Editing a nanobody against PRY1-like isoform X2

An arginine on a target loop was the most distinctive residue of this site, lying opposite acidic side chains of the starting nanobody. The target was protein PRY1-like isoform X2 from Macrosiphini aphids, possibly a single domain of it. Every structure and every judgement about binding here came from computational prediction, and none was measured.

Target sequence: MALNDLSQNWANELAKRDVASHRPNNAYGENIYTIKSTEQVTELGIKAVNSWYNEIKYFDFQGSNDDMAASTKAFHFTQVIWKDSSELGVGASKSSKSGKLYVVCNYDPHGNIRSQFKDQVLQPSAGVP

Starting nanobody: EVQLVESGGGTVQPGGSLRLSCEVSGTTNIILAMGWDRQAPGKQRELVATIDSRGKINYADSVKGRFAISRDKDKNTVYLEMNNLKPEDTAVYYCDVELAGRGYHGRDFSWGQGTQVTVSS

Backbone model:
Amino acid sequence: MALNDLSQNWANELAKRDVASHRPNNAYGENIYTIKSTEQVTELGIKAVNSWYNEIKYFDFQGSNDDMAASTKAFHFTQVIWKDSSELGVGASKSSKSGKLYVVCNYDPHGNIRSQFKDQVLQPSAGVP
Amino acid sequence: EVQLVESGGGTVQPGGSLRLSCEVSGTTNIILAMGWDRQAPGKQRELVATIDSRGKINYADSVKGRFAISRDKDKNTVYLEMNNLKPEDTAVYYCDVELAGRGYHGRDFSWGQGTQVTVSS
């Protein structure tokens, strides 16, 4: 509940500013997705998660923790699957200026801690989607 | 802005012990994790040990069982107790901190200026 309010308040702020940026001093993990569409987006959450998960192509499961921490292009993916991140908040808002939609997710506890990638980002089993 | 002050380095014989400390000040940002890296001459900087805000600890394989990291919860101070030191532990040891609100533009960490640890026979 509190994570949903946090996420919604930030999504509203991003839509107002019409720019994607991370909440300052955020104790939670944060993924942000934007899309400009004239269609009603009833599956906005699915599109966001798919976009974030597709960063798996940038992640080397055979790397060291330091290698993984340097792979910042995969950080939406690694936060989505972070083993210990057990609570999720979701918010979404549309900019009246541009029509852009902003989806903000917050994860508790915060993922993407440099030393923890090998422990927290587990390789999918073969044949599992 | 953020200040990290390391102390406790020095020269010891193989098998010796040292205790490093680092105080973090000059920030109101939430500290997500604190830790130690090291860099030997001609080598890449490597992670040594970390402790996160929940108390989860991680060590490099090369120091596991010999080094112990701890944090003073009332202060923004992290410690590294180094035991059974070997010549290969010779390096500049850097304190690091991961702060909340990180970007992806190389501002994920703040590093101290380092303290020299030398293990010589």
């Amino acid at each position: 509940m509190a994570l949903n309010d946090l996420s919604q308040n930030w999504a509203n702020e991003l839509a107002k500013r019409d720019v994607a940026s991370h909440r300052p001093n955020n104790a939670y993990g944060e993924n942000i997705y934007t899309i400009k569409s004239t269609e009603q987006v009833t599956e906005l959450g699915i599109k966001a998660v798919n976009s974030w998960y597709n960063e798996i192509k940038y992640f080397d499961f055979q790397g060291s923790n330091d290698d993984m921490a340097a792979s910042t292009k995969a950080f939406h993916f690694t936060q989505v699957i972070w083993k210990d991140s057990s609570e999720l908040g979701v918010g979404a808002s549309k900019s009246s200026k541009s029509g852009k939609l902003y989806v903000v997710c917050n994860y508790d506890p915060h993922g993407n801690i440099r030393s923890q990638f090998k422990d927290q980002v587990l390789q999918p089993s073969a044949g599992v989607p | 802005e953020v200040q990290l002050v390391e102390s406790g380095g020095g020269t010891v014989q193989p098998g010796g012990s040292l205790r490093l400390s680092c105080e973090v000040s000059g920030t109101t940002n939430i500290i997500l994790a604190m830790g130690w890296d090291r860099q030997a001459p001609g080598k890449q900087r490597e992670l040594v040990a970390t402790i996160d805000s929940r108390g989860k600890i991680n060590y490099a394989d090369s120091v596991k069982g010999r080094f112990a990291i701890s944090r003073d919860k009332d202060k923004n101070t992290v410690y590294l107790e180094m035991n059974n030191l070997k010549p290969e532990d010779t390096a500049v040891y850097y304190c690091d901190v991961e702060l909340a609100g990180r970007g992806y533009h190389g501002r994920d960490f703040s590093w101290g200026q380092g303290t020299q640890v030398t293990v010589s026979s």

Numbering runs sequentially along each chain, without an antibody scheme. That arginine, target Arg114, formed salt bridges with binder Asp37 and Asp96. Nearby, CDR2 met target Ser115 and Gln116, while CDR1 lay against target Asn25 and His110. Each mutant was compared with the parent sequence, the best design up to that point. Edited residues always belong to the binder.

Mutant 1. Leu32 to Tyr in CDR1 and Arg107 to Met in CDR3 improved predicted binding. Tyr32 kept the leucine's packing on target His110 and Ile113 and added a hydrogen bond to the Asn26 backbone. Arg107 had lacked a steady partner, whereas the flexible, nonpolar methionine settled against target His110 and Asn112. Binder His105 also gained hydrogen bonds to target Asn31 and the Glu30 backbone. Either edit could have contributed, and both entered the parent sequence.

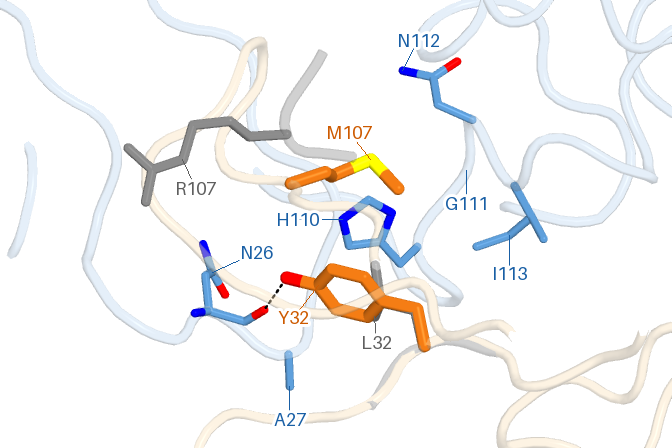
Leu32 to Tyr and Arg107 to Met near target Asn26, His110, Asn112 and Ile113, with the old binder overlaid on the new pose (old side chains gray, new ones orange, target residues blue). Here and below, any dashes link polar atoms that lie close in one sampled model; the description keeps to bonds found in a majority of the models.

Mutant 2. Lys56 to Leu in CDR2 was predicted to be neutral. Leucine still packed on target Gln116 but could not form the lysine's salt bridge to Asp119, suggesting that this charge pair contributed little. The parent sequence kept Lys56.

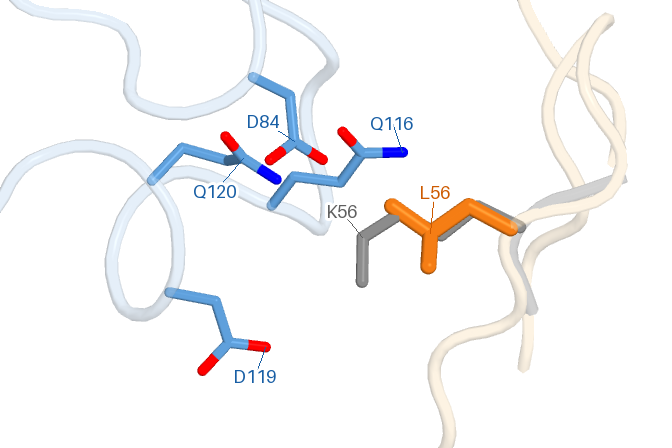
Lys56 to Leu beside target Gln116 and Asp119.

Mutant 3. With Asp52 to Thr in CDR2 and Phe109 to Met in CDR3, the modelled interface deteriorated. Thr52 exchanged the aspartate's hydrogen bond to target Gln116 for packing on Ile113. Met109 still touched target Arg114, but without a flat aromatic face. Either loss might have mattered, and neither edit was kept.

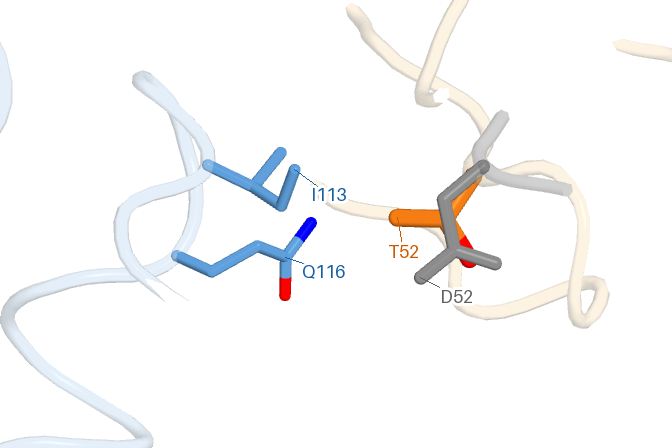
Asp52 to Thr beside target Ile113 and Gln116.

Mutant 4. Ile30 to Arg in CDR1 and Thr50 to Ile in CDR2 sharply reduced predicted binding, leaving no reliable pose. Ile30 had packed on target Asn25 and Ala27, with a backbone hydrogen bond to Asn25, and Thr50 had hydrogen-bonded to target Ser115. A long, charged arginine may have fitted poorly, and isoleucine lacks threonine's hydroxyl. Both edits were discarded.

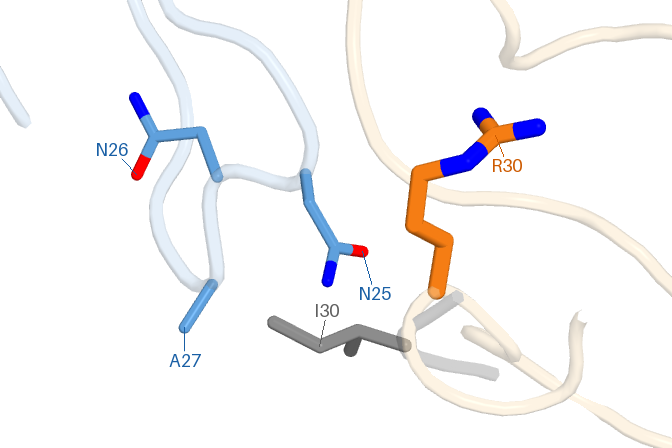
Ile30 to Arg, overlaid on the parent's pose near target Asn25, Asn26 and Ala27.

Mutant 5. Arg54 to Gly in CDR2 with Ala100 to Glu in CDR3 was predicted to be strongly deleterious and was dropped. Arg54 had rested on target Pro109, and Ala100 on target Asn25. Glycine removed a side chain, while glutamate put bulk and charge where a methyl group had sat. With no dependable model of the complex, the cause remained uncertain.

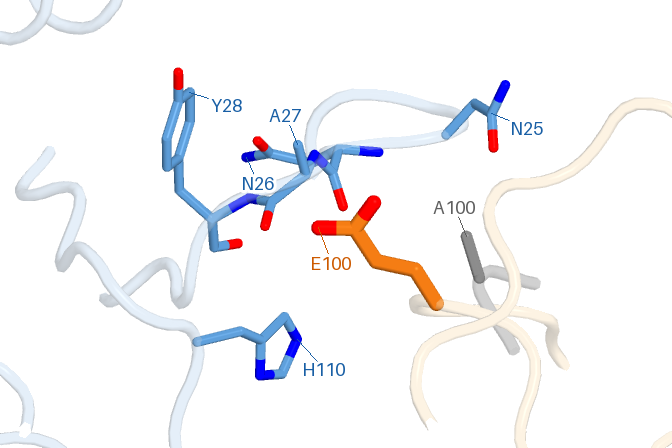
Ala100 to Glu, overlaid on the parent's pose near target Asn25, Tyr28 and His110.

Mutant 6. Predicted binding was reduced by Asn58 to Asp in CDR2 and Phe109 to Tyr in CDR3. Asn58 had only grazed the target, but aspartate placed a negative charge near target Asp119. Tyr109 kept the packing on target Arg114 and added a hydrogen bond to it, yet binder His105 lost its bonds to Glu30 and Asn31. Repulsion was a plausible but unisolated cause, and the parent sequence stood.

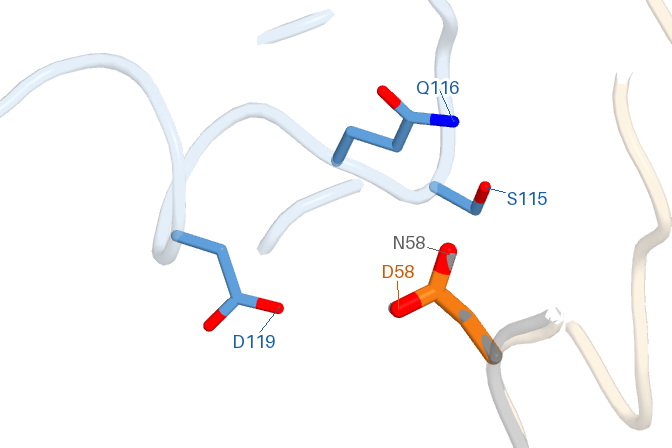
Asn58 to Asp near target Ser115, Gln116 and Asp119.

Mutant 7. The modelled interface deteriorated badly after Ala33 to Ile in CDR1 and Tyr104 to Ser in CDR3, and no credible pose remained. Ala33 had scarcely reached target Ile113, while Tyr104 had packed on target Thr72 and Phe75 and hydrogen-bonded to the Thr72 backbone. Isoleucine may have crowded its surroundings, or serine may have offered too little nonpolar surface. Neither was retained.

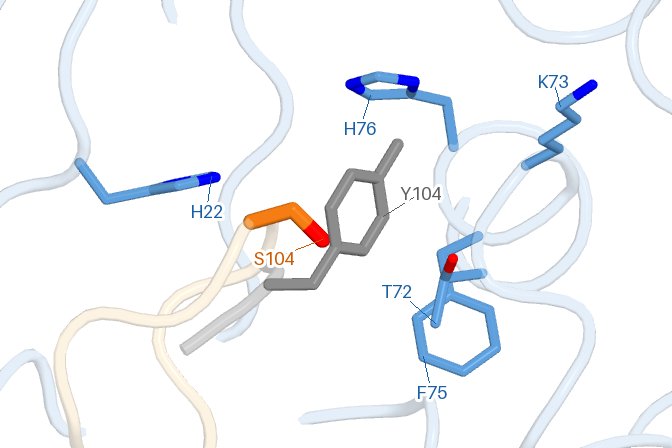
Tyr104 to Ser beside target Thr72 and Phe75.

Mutant 8. Met107 to Thr, alone, reduced predicted binding. The shorter side chain no longer held target His110 and Asn112. Binder Tyr104 also lost its packing on Thr72, and His105 its hydrogen bonds to Glu30 and Asn31. Methionine therefore seemed to help seat this whole stretch of CDR3, and it stayed.

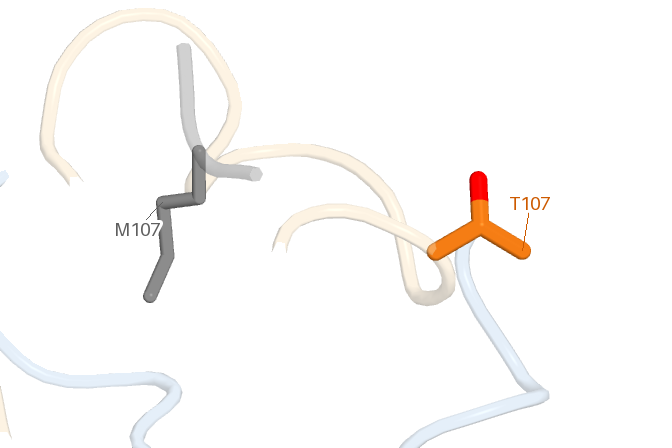
Met107 to Thr, with the old binder overlaid on the new pose and no target residue near enough to draw.

Mutant 9. Thr50 to Ser and Lys56 to Thr, both in CDR2, greatly reduced predicted binding and were rejected. The binder could not be placed with any certainty. Serine kept a hydroxyl but lacked the methyl group that may have helped Thr50 pack on target Ser115. Because losing the Asp119 salt bridge had been tolerated in mutant 2, suspicion fell on that methyl or on poorer coverage of target Gln116 by the short Thr56.

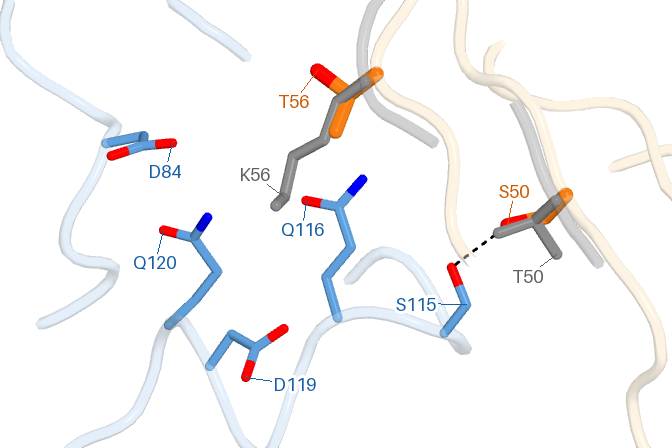
Thr50 to Ser and Lys56 to Thr near target Ser115, Gln116 and Asp119.

Mutant 10. Asn58 to His in CDR2 with His105 to Ser in CDR3 was predicted to be deleterious. His58 gained packing on target Ser115. However, His105 had packed on target His22, Phe75 and Gln79 and hydrogen-bonded to Asn31, Asn112 and the Glu30 backbone, whereas serine reached only Phe75. Emptying this pocket probably outweighed the gain, and the parent sequence was unchanged.

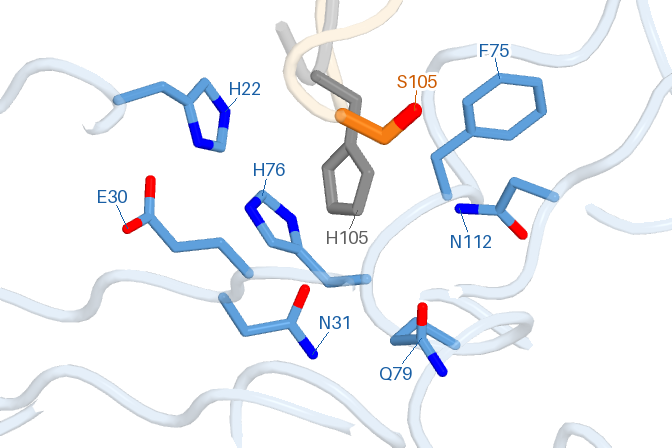
His105 to Ser among target His22, Glu30, Asn31, Phe75, Gln79 and Asn112.

Mutant 11. Tyr104 to Pro improved the modelled interface. Proline gave up the hydrogen bond to the target Thr72 backbone but still packed on Thr72 and Phe75, and binder His105 gained contact with target Gly29. Proline restricts backbone motion, so it may have held CDR3 in a suitable shape. It joined the parent sequence.

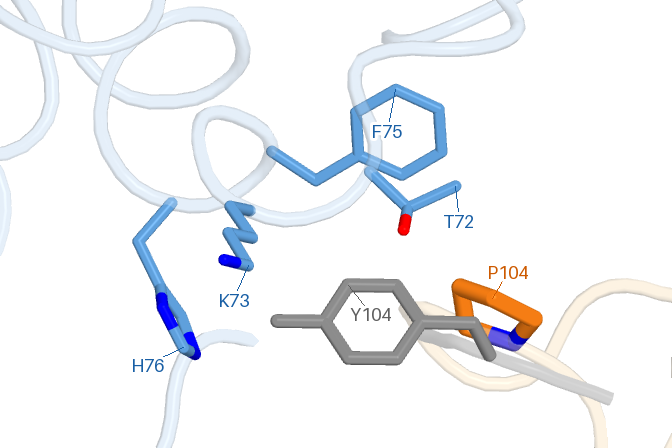
Tyr104 to Pro beside target Thr72 and Phe75.

Mutant 12. Glu98 to Gln and Met107 to Arg, both in CDR3, reduced predicted binding. Gln98 kept the hydrogen bond to the target Arg114 backbone and added one to the Asn112 backbone, but lost its charge and its packing on Arg114. Arg107 left target His110 and Asn112 for Phe75, while binder Pro104 lost Thr72 and Phe75. This fitted a preference for methionine, although Gln98 may have shared the cost. Neither edit was carried forward.

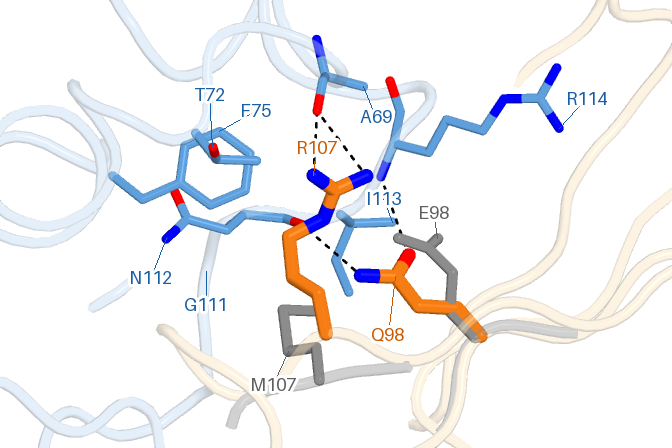
Glu98 to Gln and Met107 to Arg near target Phe75, Asn112, Ile113 and Arg114.

Mutant 13. In CDR1, Ile30 to Ser and Tyr32 to Gln were predicted to be severely deleterious, with no trustworthy pose. Polar side chains replaced the isoleucine that had covered target Asn25 and Ala27 and the ring that had covered His110 and Ile113. Lost packing was a likely explanation, and both edits were set aside.

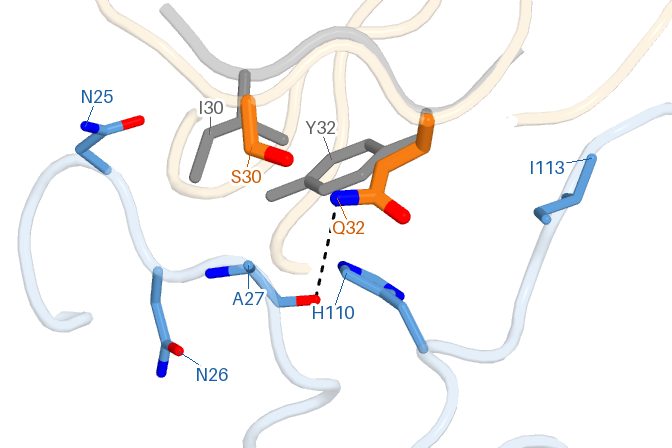
Ile30 to Ser and Tyr32 to Gln near target Asn25, Ala27, His110 and Ile113.

Mutant 14. After Tyr32 to Pro in CDR1 and Gly106 to Asn in CDR3, predicted binding was greatly reduced and no convincing complex emerged. Proline lacked the tyrosine's reach and hydroxyl, which had served target Asn26, His110 and Ile113. Gly106 had only brushed target His22, but glycine permits tight turns, so either edit could have distorted a loop. The parent sequence remained.

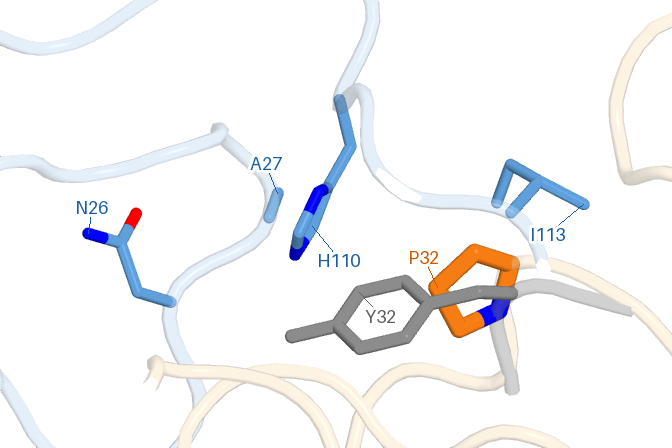
Tyr32 to Pro near target Asn26, His110 and Ile113.

Mutant 15. Asp96 to Asn and His105 to Tyr, both in CDR3, were predicted to be beneficial. Asn96 lost the salt bridge to target Arg114, and binder Pro104 lost Phe75. Tyr105 kept the histidine's packing and its hydrogen bonds to target Asn31 and the Glu30 backbone, traded the Asn112 hydrogen bond for packing, and also reached His22 and His110. Fuller occupation of the pocket probably explained the gain, though neither edit was tested alone. Both entered the parent sequence.

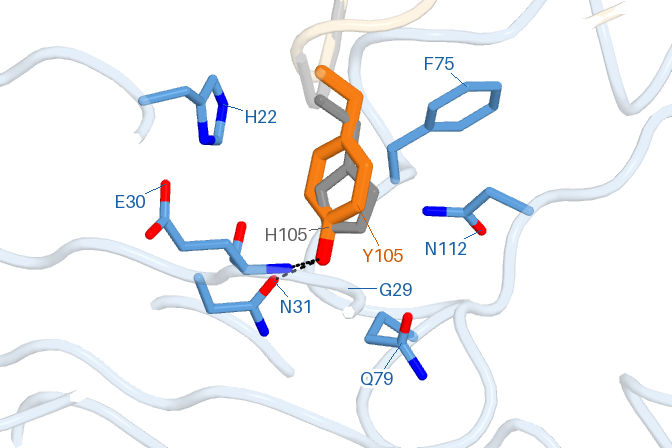
His105 to Tyr among target His22, Gly29, Glu30, Asn31, Phe75, Gln79 and Asn112.

Mutant 16. With Tyr105 to Val, the modelled interface deteriorated. Valine touched only target Phe75 and made none of the tyrosine's hydrogen bonds. Binder Tyr32 also lost Ile113, and framework Arg45 came near the like-charged target Arg114. As with serine, a short side chain apparently could not span the pocket, so Tyr105 stayed.

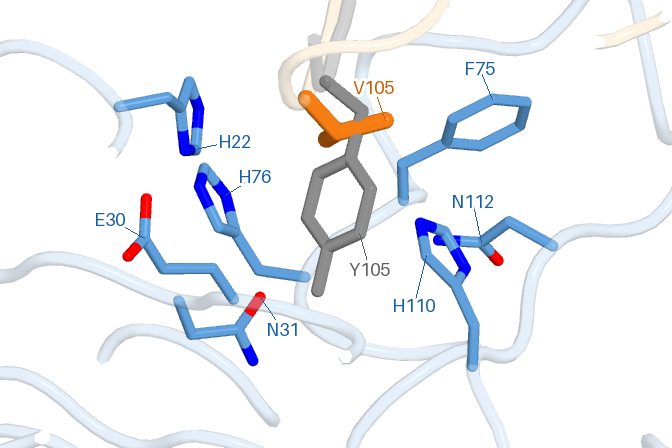
Tyr105 to Val among target His22, Glu30, Asn31, Phe75, His110 and Asn112.

The best design was mutant 15, carrying Tyr32, Asn96, Pro104, Tyr105 and Met107. Its interface was modelled with confidence, and its predicted binding was greatly improved over the start.

Final nanobody: EVQLVESGGGTVQPGGSLRLSCEVSGTTNIIYAMGWDRQAPGKQRELVATIDSRGKINYADSVKGRFAISRDKDKNTVYLEMNNLKPEDTAVYYCNVELAGRGPYGMDFSWGQGTQVTVSS

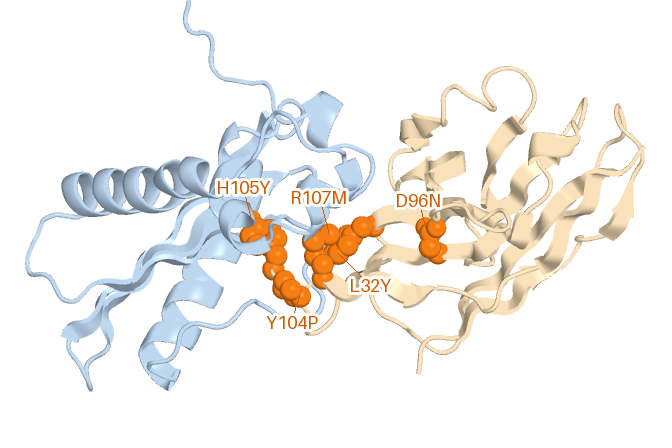
The final complex, with the target pale blue, the binder pale orange and side chains that differ from the start shown as orange spheres.

The predictions favored a large ring able to hydrogen-bond at binder position 105, filling the target pocket around Glu30, Asn31 and Phe75. They preferred proline at 104 and methionine at 107, the latter against target His110 and Asn112. On evidence from paired edits, they also favored Ile30 and Tyr32 for packing in CDR1, and Thr50 and Asp52 for hydrogen bonds to target Ser115 and Gln116. Target Arg114 stayed in contact with binder Asp37, Glu98 and Phe109, while the salt bridges from positions 56 and 96 appeared dispensable. The models argued against short side chains at 105 and 107 and, less certainly, against polar replacements at 30, loss of packing at 32, bulk at 33 or 100, and negative charge near target Asp119.